# Side-chain edits in a minibinder for a Nocardia resolvase-like protein

The target was a resolvase-like protein from Nocardia.

Target sequence: MTGTPAAIGYLRRDVSKSRQEWDETQLRSLAKRLGYNLRKTIAFGEHTDKPDCRLRTIVARLGVEAVIVPDVRHFEGGAVPAQLVAVVDVITVSPECTYARWADGKLPELSEGAP

Starting minibinder sequence: SILYYIIDVYDRRGNHLGRIIFPVSSPPSEREKREFLAKALMAVHRMVGPEHKLRVEVKDGKVRIIV

In silico complex, binder last:
Amino acid sequence: MTGTPAAIGYLRRDVSKSRQEWDETQLRSLAKRLGYNLRKTIAFGEHTDKPDCRLRTIVARLGVEAVIVPDVRHFEGGAVPAQLVAVVDVITVSPECTYARWADGKLPELSEGAP
Amino acid sequence: SILYYIIDVYDRRGNHLGRIIFPVSSPPSEREKREFLAKALMAVHRMVGPEHKLRVEVKDGKVRIIV
């Protein structure tokens, strides 16, 4: 029996601001169109310590296959974290992109401050 | 600053549908490019269904998927 793949939505309230309900609606809409079961949406505030790390921990505990975000500005530094894309696909709404896990390869070493 | 290997996805009318992005530390080998393409095709098939006949094009040295 094949189940629908699970995903979670993710956003930062301090990035979405007044658009938060719109962003949440877009996450649900994209998840449905792509065939994901959207389990919940995680919303962190501006004071959340190490939000990218906390998200990765939650993703690992839930065992979802994808994280769907409004755009990469919701991540620290405005880029998909390497440690997150190691364990799940990351899908942005606008522009629509899928940052795919490697099936058998190592994750690239993402530079945090390369010249 | 990271490298990305990108496979763009279009419909048959030429509308851009999205991107499949593979973060990489260096330009991928031809073998790695084939592996990335296979994964991208599986992802697009999951979305649209296995009955679709996806087409792969190479344009200006870049691989793209046509739905």

All structures and effects on binding were computed rather than measured, each outcome reflecting how a predicted interface was judged.

1. G18H replaced a glycine in the second strand of the starting binder, which could not be placed reliably on the target. With this edit, the predictions suggested, the binder might well bind far more avidly. H18 lay against target L34, E96 and C97 and hydrogen-bonded to E96 and T98, probably supplying an anchor that glycine could not. This mutant became the reference, the best design so far and the basis for the next edit.

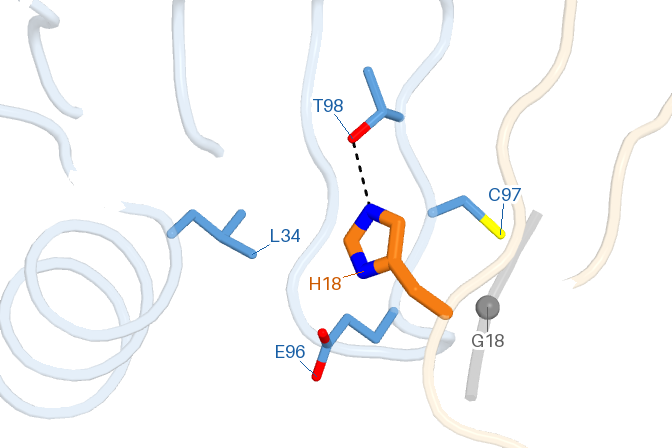
G18H with target L34, E96, C97 and T98, showing the old side chain in gray, the new in orange and target residues in blue. Throughout, dashed lines are the polar contacts of just the one model drawn; the discussion ignores those that don't recur across predictions.

2. H18K exchanged that histidine, with its contacts to target L34, E96, C97 and T98, for lysine. After the edit, the binder was predicted to hold on far more loosely than the reference. No dependable binding arrangement remained. A long, flexible cation apparently could not replace the compact ring, even beside acidic E96, and H18 stayed.

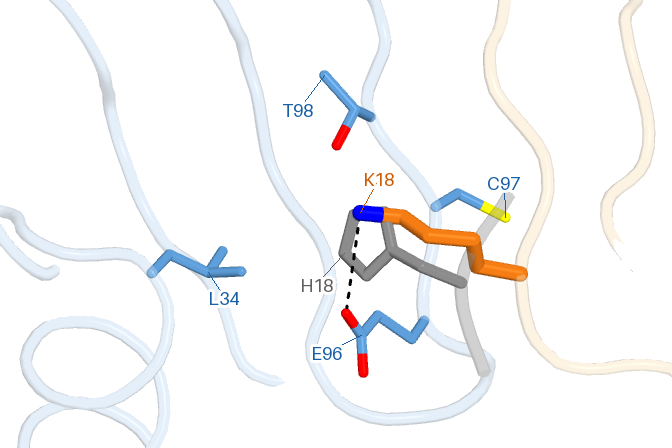
H18K with target L34, E96, C97 and T98.

3. S25N altered a binder loop serine that grazed target P108, E109 and L110. The computed outcome for engagement of the target was essentially no change. Asparagine found no lasting partner, suggesting that those marginal contacts mattered little. The edit was not kept.

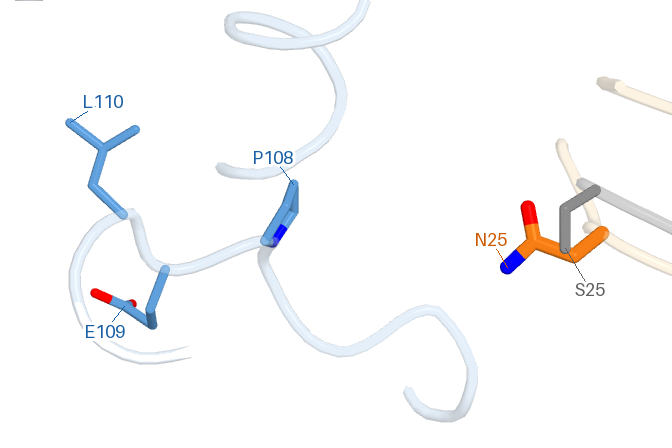
S25N with target P108, E109 and L110.

4. L17P placed proline in the binder's second strand, where leucine had only brushed target E96. The predicted binding call was a loss, and L17 remained. Proline brushed E96 too, so the contacts did not explain the result. Its constrained backbone and missing amide hydrogen may have disturbed the strand beside H18.

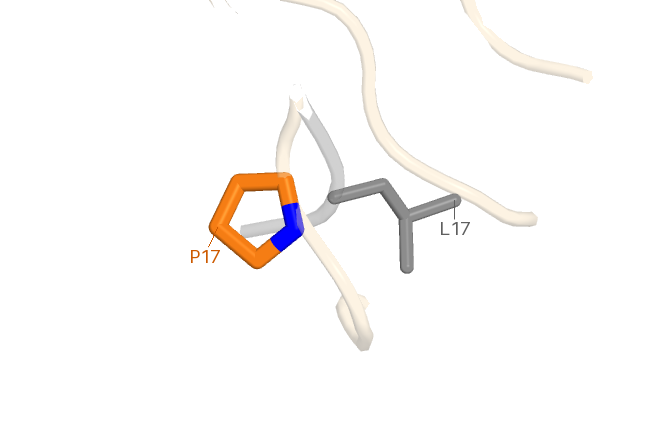
The binder around L17P.

5. R46E reversed the charge of a residue in the binder's first helix that rested against target P5. With this edit, the modelled binder might well bind far less avidly, so R46 was retained. Glutamate lost the P5 contact and scarcely reached target L34. Its shorter reach, its negative charge or both may have suited this patch poorly.

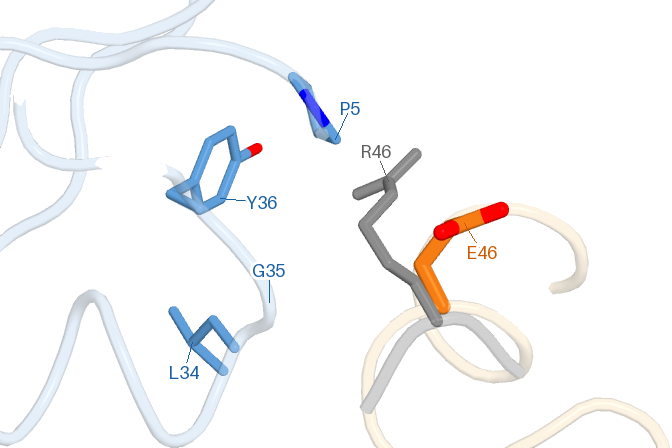
R46E with target P5, L34, G35 and Y36.

6. L54P changed a binder loop residue that had no persistent target contact. After the edit, the binder was expected to hold on about as tightly as the reference, which stood. Proline likewise stayed clear of the target, and was presumably easier to accommodate in this loop than in the second strand.

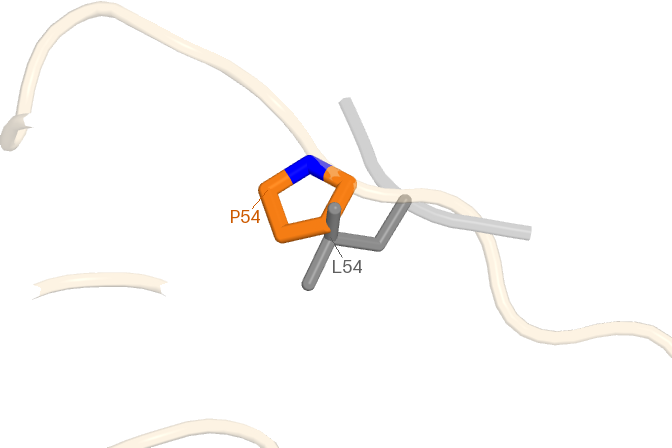
The binder around L54P.

7. F36L removed an aromatic ring from the binder's first helix, where it lay against target W102. The predicted outcome for engagement was no appreciable change. Leucine still met W102, and binder E35 gained a hydrogen bond to it. A smaller hydrophobic side chain therefore seemed adequate, although the edit was not carried forward.

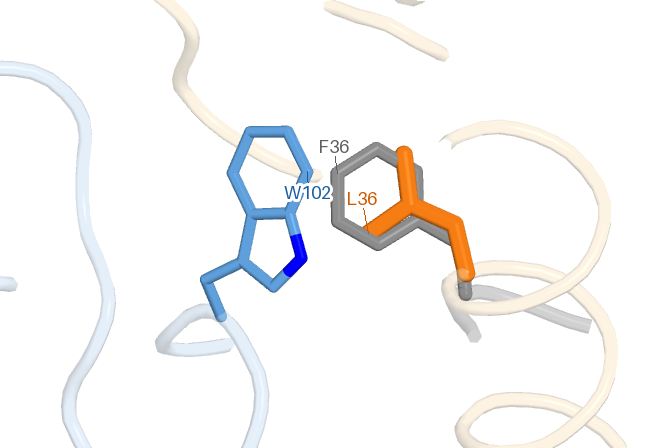
F36L with target W102.

8. I2F enlarged a loop residue near the binder's amino terminus that lightly touched target A82. The computed binding call was no change. Phenylalanine made no consistent target contact, so its added surface apparently went unused, and I2 remained.

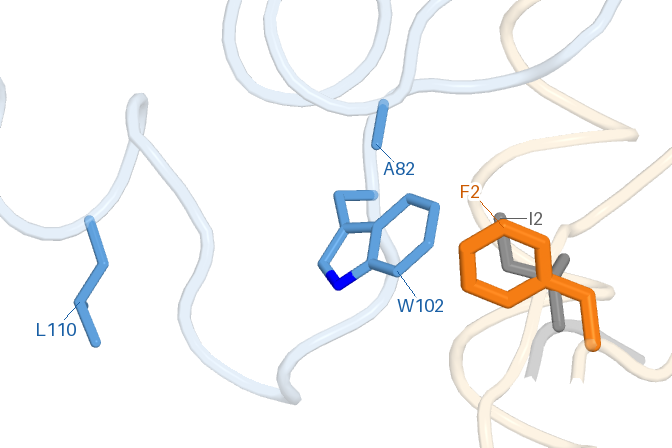
I2F with target A82, W102 and L110.

9. R46I substituted isoleucine for the binder's helical arginine, which contacted target P5. With this edit, the binder might well bind less avidly, according to the prediction. Isoleucine settled against target G35 instead. Its short, β-branched side chain may have fitted the patch or the helix less well, and the edit was dropped.

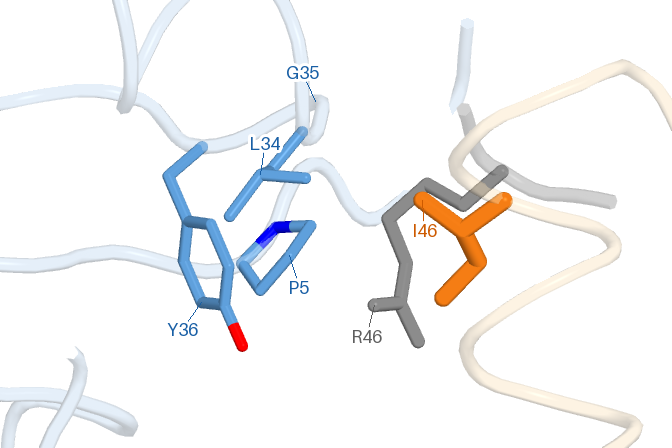
R46I with target P5, L34, G35 and Y36.

10. F22D put aspartate in the binder's second strand, where phenylalanine had covered target A100. After the edit, the binder was predicted to hold on far more loosely than the reference. Aspartate had no stable partner, and the binder shifted. Its I20 and P23 met target T98 and Y99, respectively, but its F36 left target W102 and its K39 lost a hydrogen bond to the backbone of target R101. The nonpolar ring probably helped seat both strand and helix, and F22 was kept.

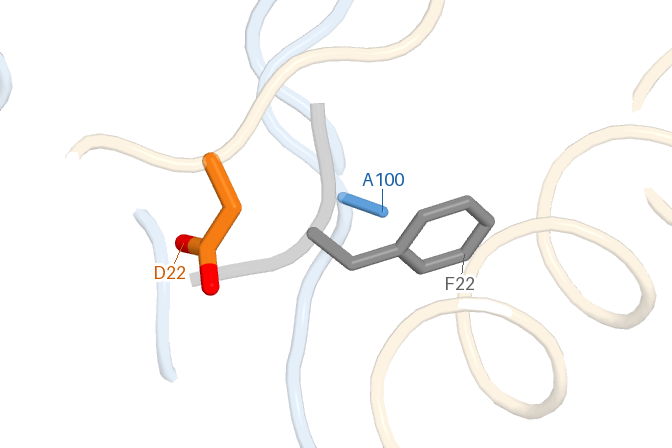
F22D with target A100.

11. P23L replaced a proline in the binder's second strand that rested on target V85. The modelled outcome for engagement was an improvement. Leucine preserved that contact and made a backbone hydrogen bond to target W102, while binder F22 gained packing against W102. Removing the proline ring plausibly let the strand fit more closely. This mutant, G18H+P23L, became the reference.

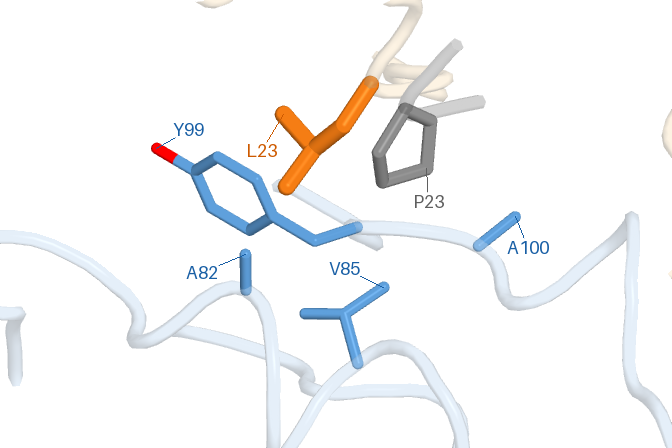
P23L with target A82, V85, Y99 and A100.

12. A43L enlarged an alanine in the binder's first helix that had no regular contact with the target. The predicted binding call was a large gain. Leucine made only glancing contacts with target Y36, D89, T98 and A100, while binder R46 gained a salt bridge to target E65. Leucine may have filled a gap and settled the helix, since its light contacts alone hardly explained so large an effect. The reference became G18H+P23L+A43L.

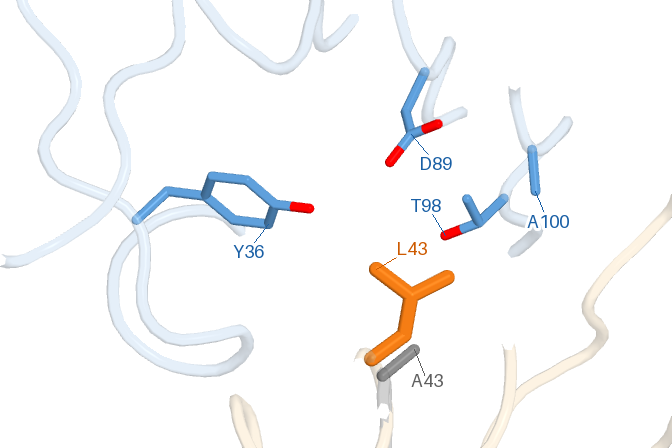
A43L with target Y36, D89, T98 and A100.

13. H18V removed the binder's strand histidine, which contacted target L34, E96 and C97 and hydrogen-bonded to E96 and T98, including the T98 backbone. With this edit, the modelled binder might well bind less avidly. Valine still lay against E96 and C97 but lost L34 and the hydrogen bonds. A new salt bridge from binder E32 to target K106 apparently did not make up for the missing polar contacts, and H18 stayed.

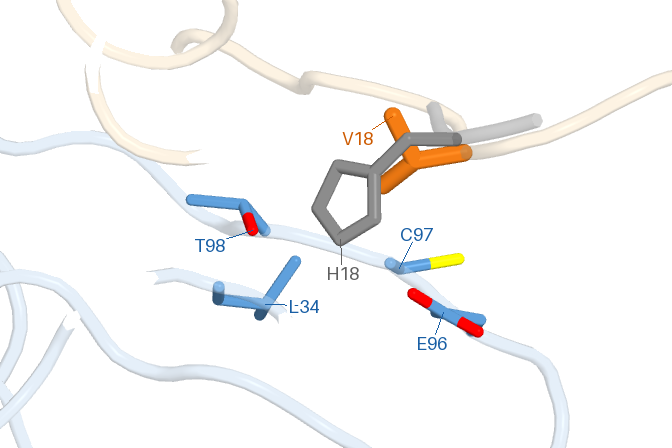
H18V with target L34, E96, C97 and T98.

14. S25E introduced a charge at the binder loop serine, which in this reference had no sustained target contact. After the edit, the binder was computed to hold on about as tightly as the reference. Glutamate reached target P108 and E109, but this probably peripheral packing brought no evident benefit, and the edit was not adopted.

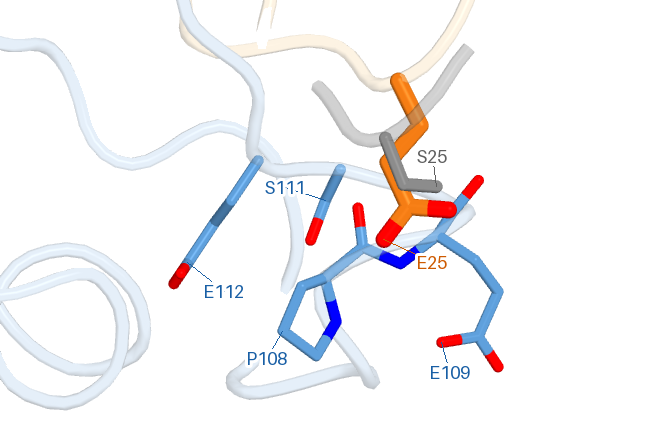
S25E with target P108, E109, S111 and E112.

15. R46L replaced the binder's helical arginine, which now lay against target P5, G35 and Y36, hydrogen-bonded to Y36 and paired with E65. The predicted outcome for engagement was no real change, and R46 remained. Leucine kept the packing without either polar interaction, suggesting that covering this patch mattered more than positive charge. Glutamate and isoleucine had both lost P5, although they were tried before P23L and A43L and were not strictly comparable.

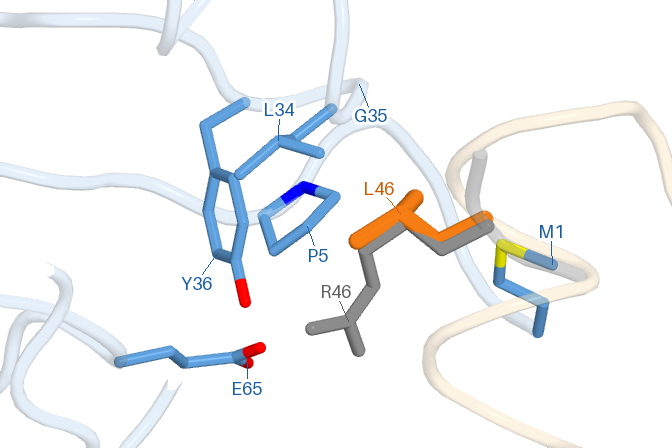
R46L with target P5, G35, Y36 and E65 among the residues drawn.

16. R19K exchanged basic residues in the binder's second strand, where arginine contacted target C97 and shared a backbone-to-backbone hydrogen bond with target T98. The computed binding call was no change. Lysine preserved both interactions, and binder I2 gained contact with target L110. Pairing through the backbone probably made the swap easy to tolerate. The reference kept R19.

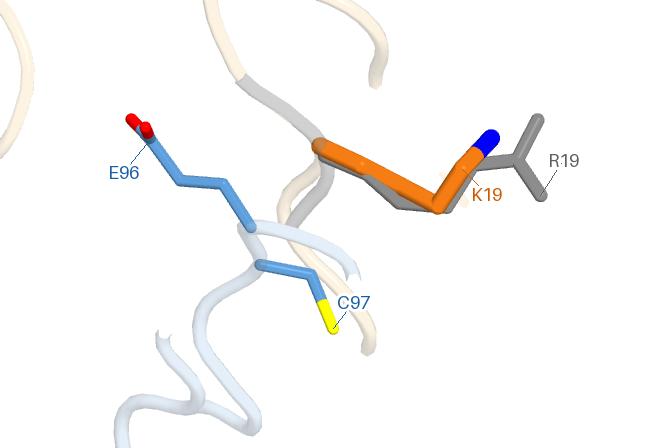
R19K with target E96 and C97.

17. Y4L replaced a tyrosine in the binder's first strand that leaned on target Y99. With this edit, the prediction indicated, the binder might well bind just as before. Leucine did not maintain the contact, which suggested that this aromatic pairing was dispensable. The edit was not carried forward.

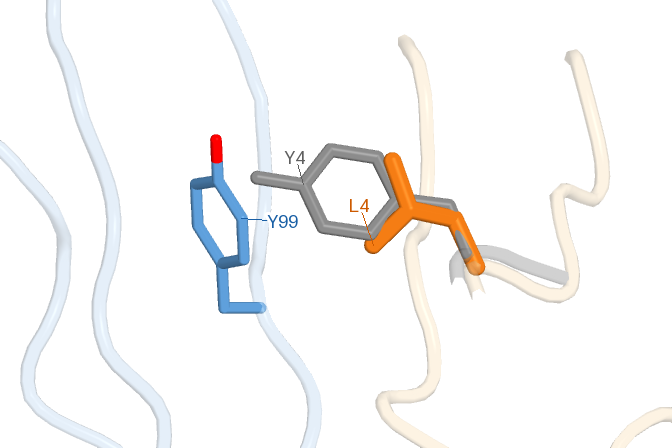
Y4L with target Y99.

18. H18T put threonine in place of the binder's strand histidine, with its packing against target L34, E96 and C97 and its hydrogen bonds to E96 and T98. After the edit, the binder was expected to hold on about as tightly as the reference, which stood. Threonine retained only a hydrogen bond to E96. Because similarly shaped valine had fared worse, and glycine and lysine far worse, a compact side chain able to make this bond seemed to be what mattered.

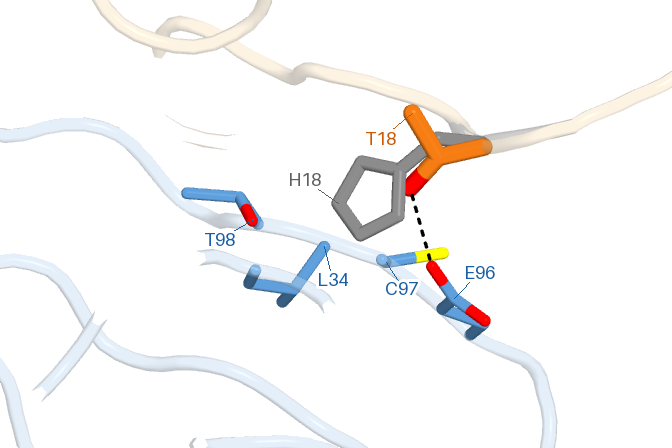
H18T with target L34, E96, C97 and T98.

The best design overall was G18H+P23L+A43L, which had a confidently modelled interface and was predicted to bind far better than the starting design.

Final sequence: SILYYIIDVYDRRGNHLHRIIFLVSSPPSEREKREFLAKALMLVHRMVGPEHKLRVEVKDGKVRIIV

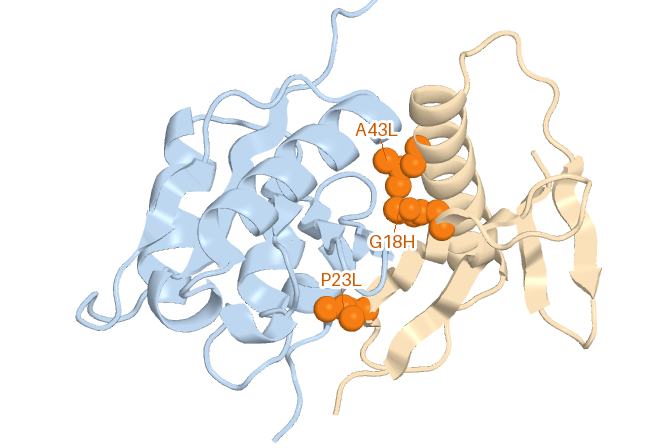
The final complex, with the target in pale blue, the binder in pale orange and the side chains from G18H+P23L+A43L as orange spheres.

The predictions favored a binder that paired its second strand with the target, joining the backbones of binder R19 and I21 to those of target T98 and A100. Along this strand they preferred histidine or threonine at position 18 to hydrogen-bond with target E96, phenylalanine at 22 against target A100 and W102, and leucine over proline at 23 beside target A82 and V85.

In the binder's first helix, they favored leucine over alanine at 43, and accepted phenylalanine or leucine at 36 against target W102 and arginine or leucine at 46 over target P5, G35 and Y36. Binder K39 formed a salt bridge with target D89, while binder E32 and M47 met target W102 and L34, respectively, but these positions were never varied. The edits tried at binder positions 2, 4, 19, 25 and 54 made little difference. The predictions disfavored proline at 17, glycine, lysine or valine at 18, aspartate at 22, and glutamate or isoleucine at 46.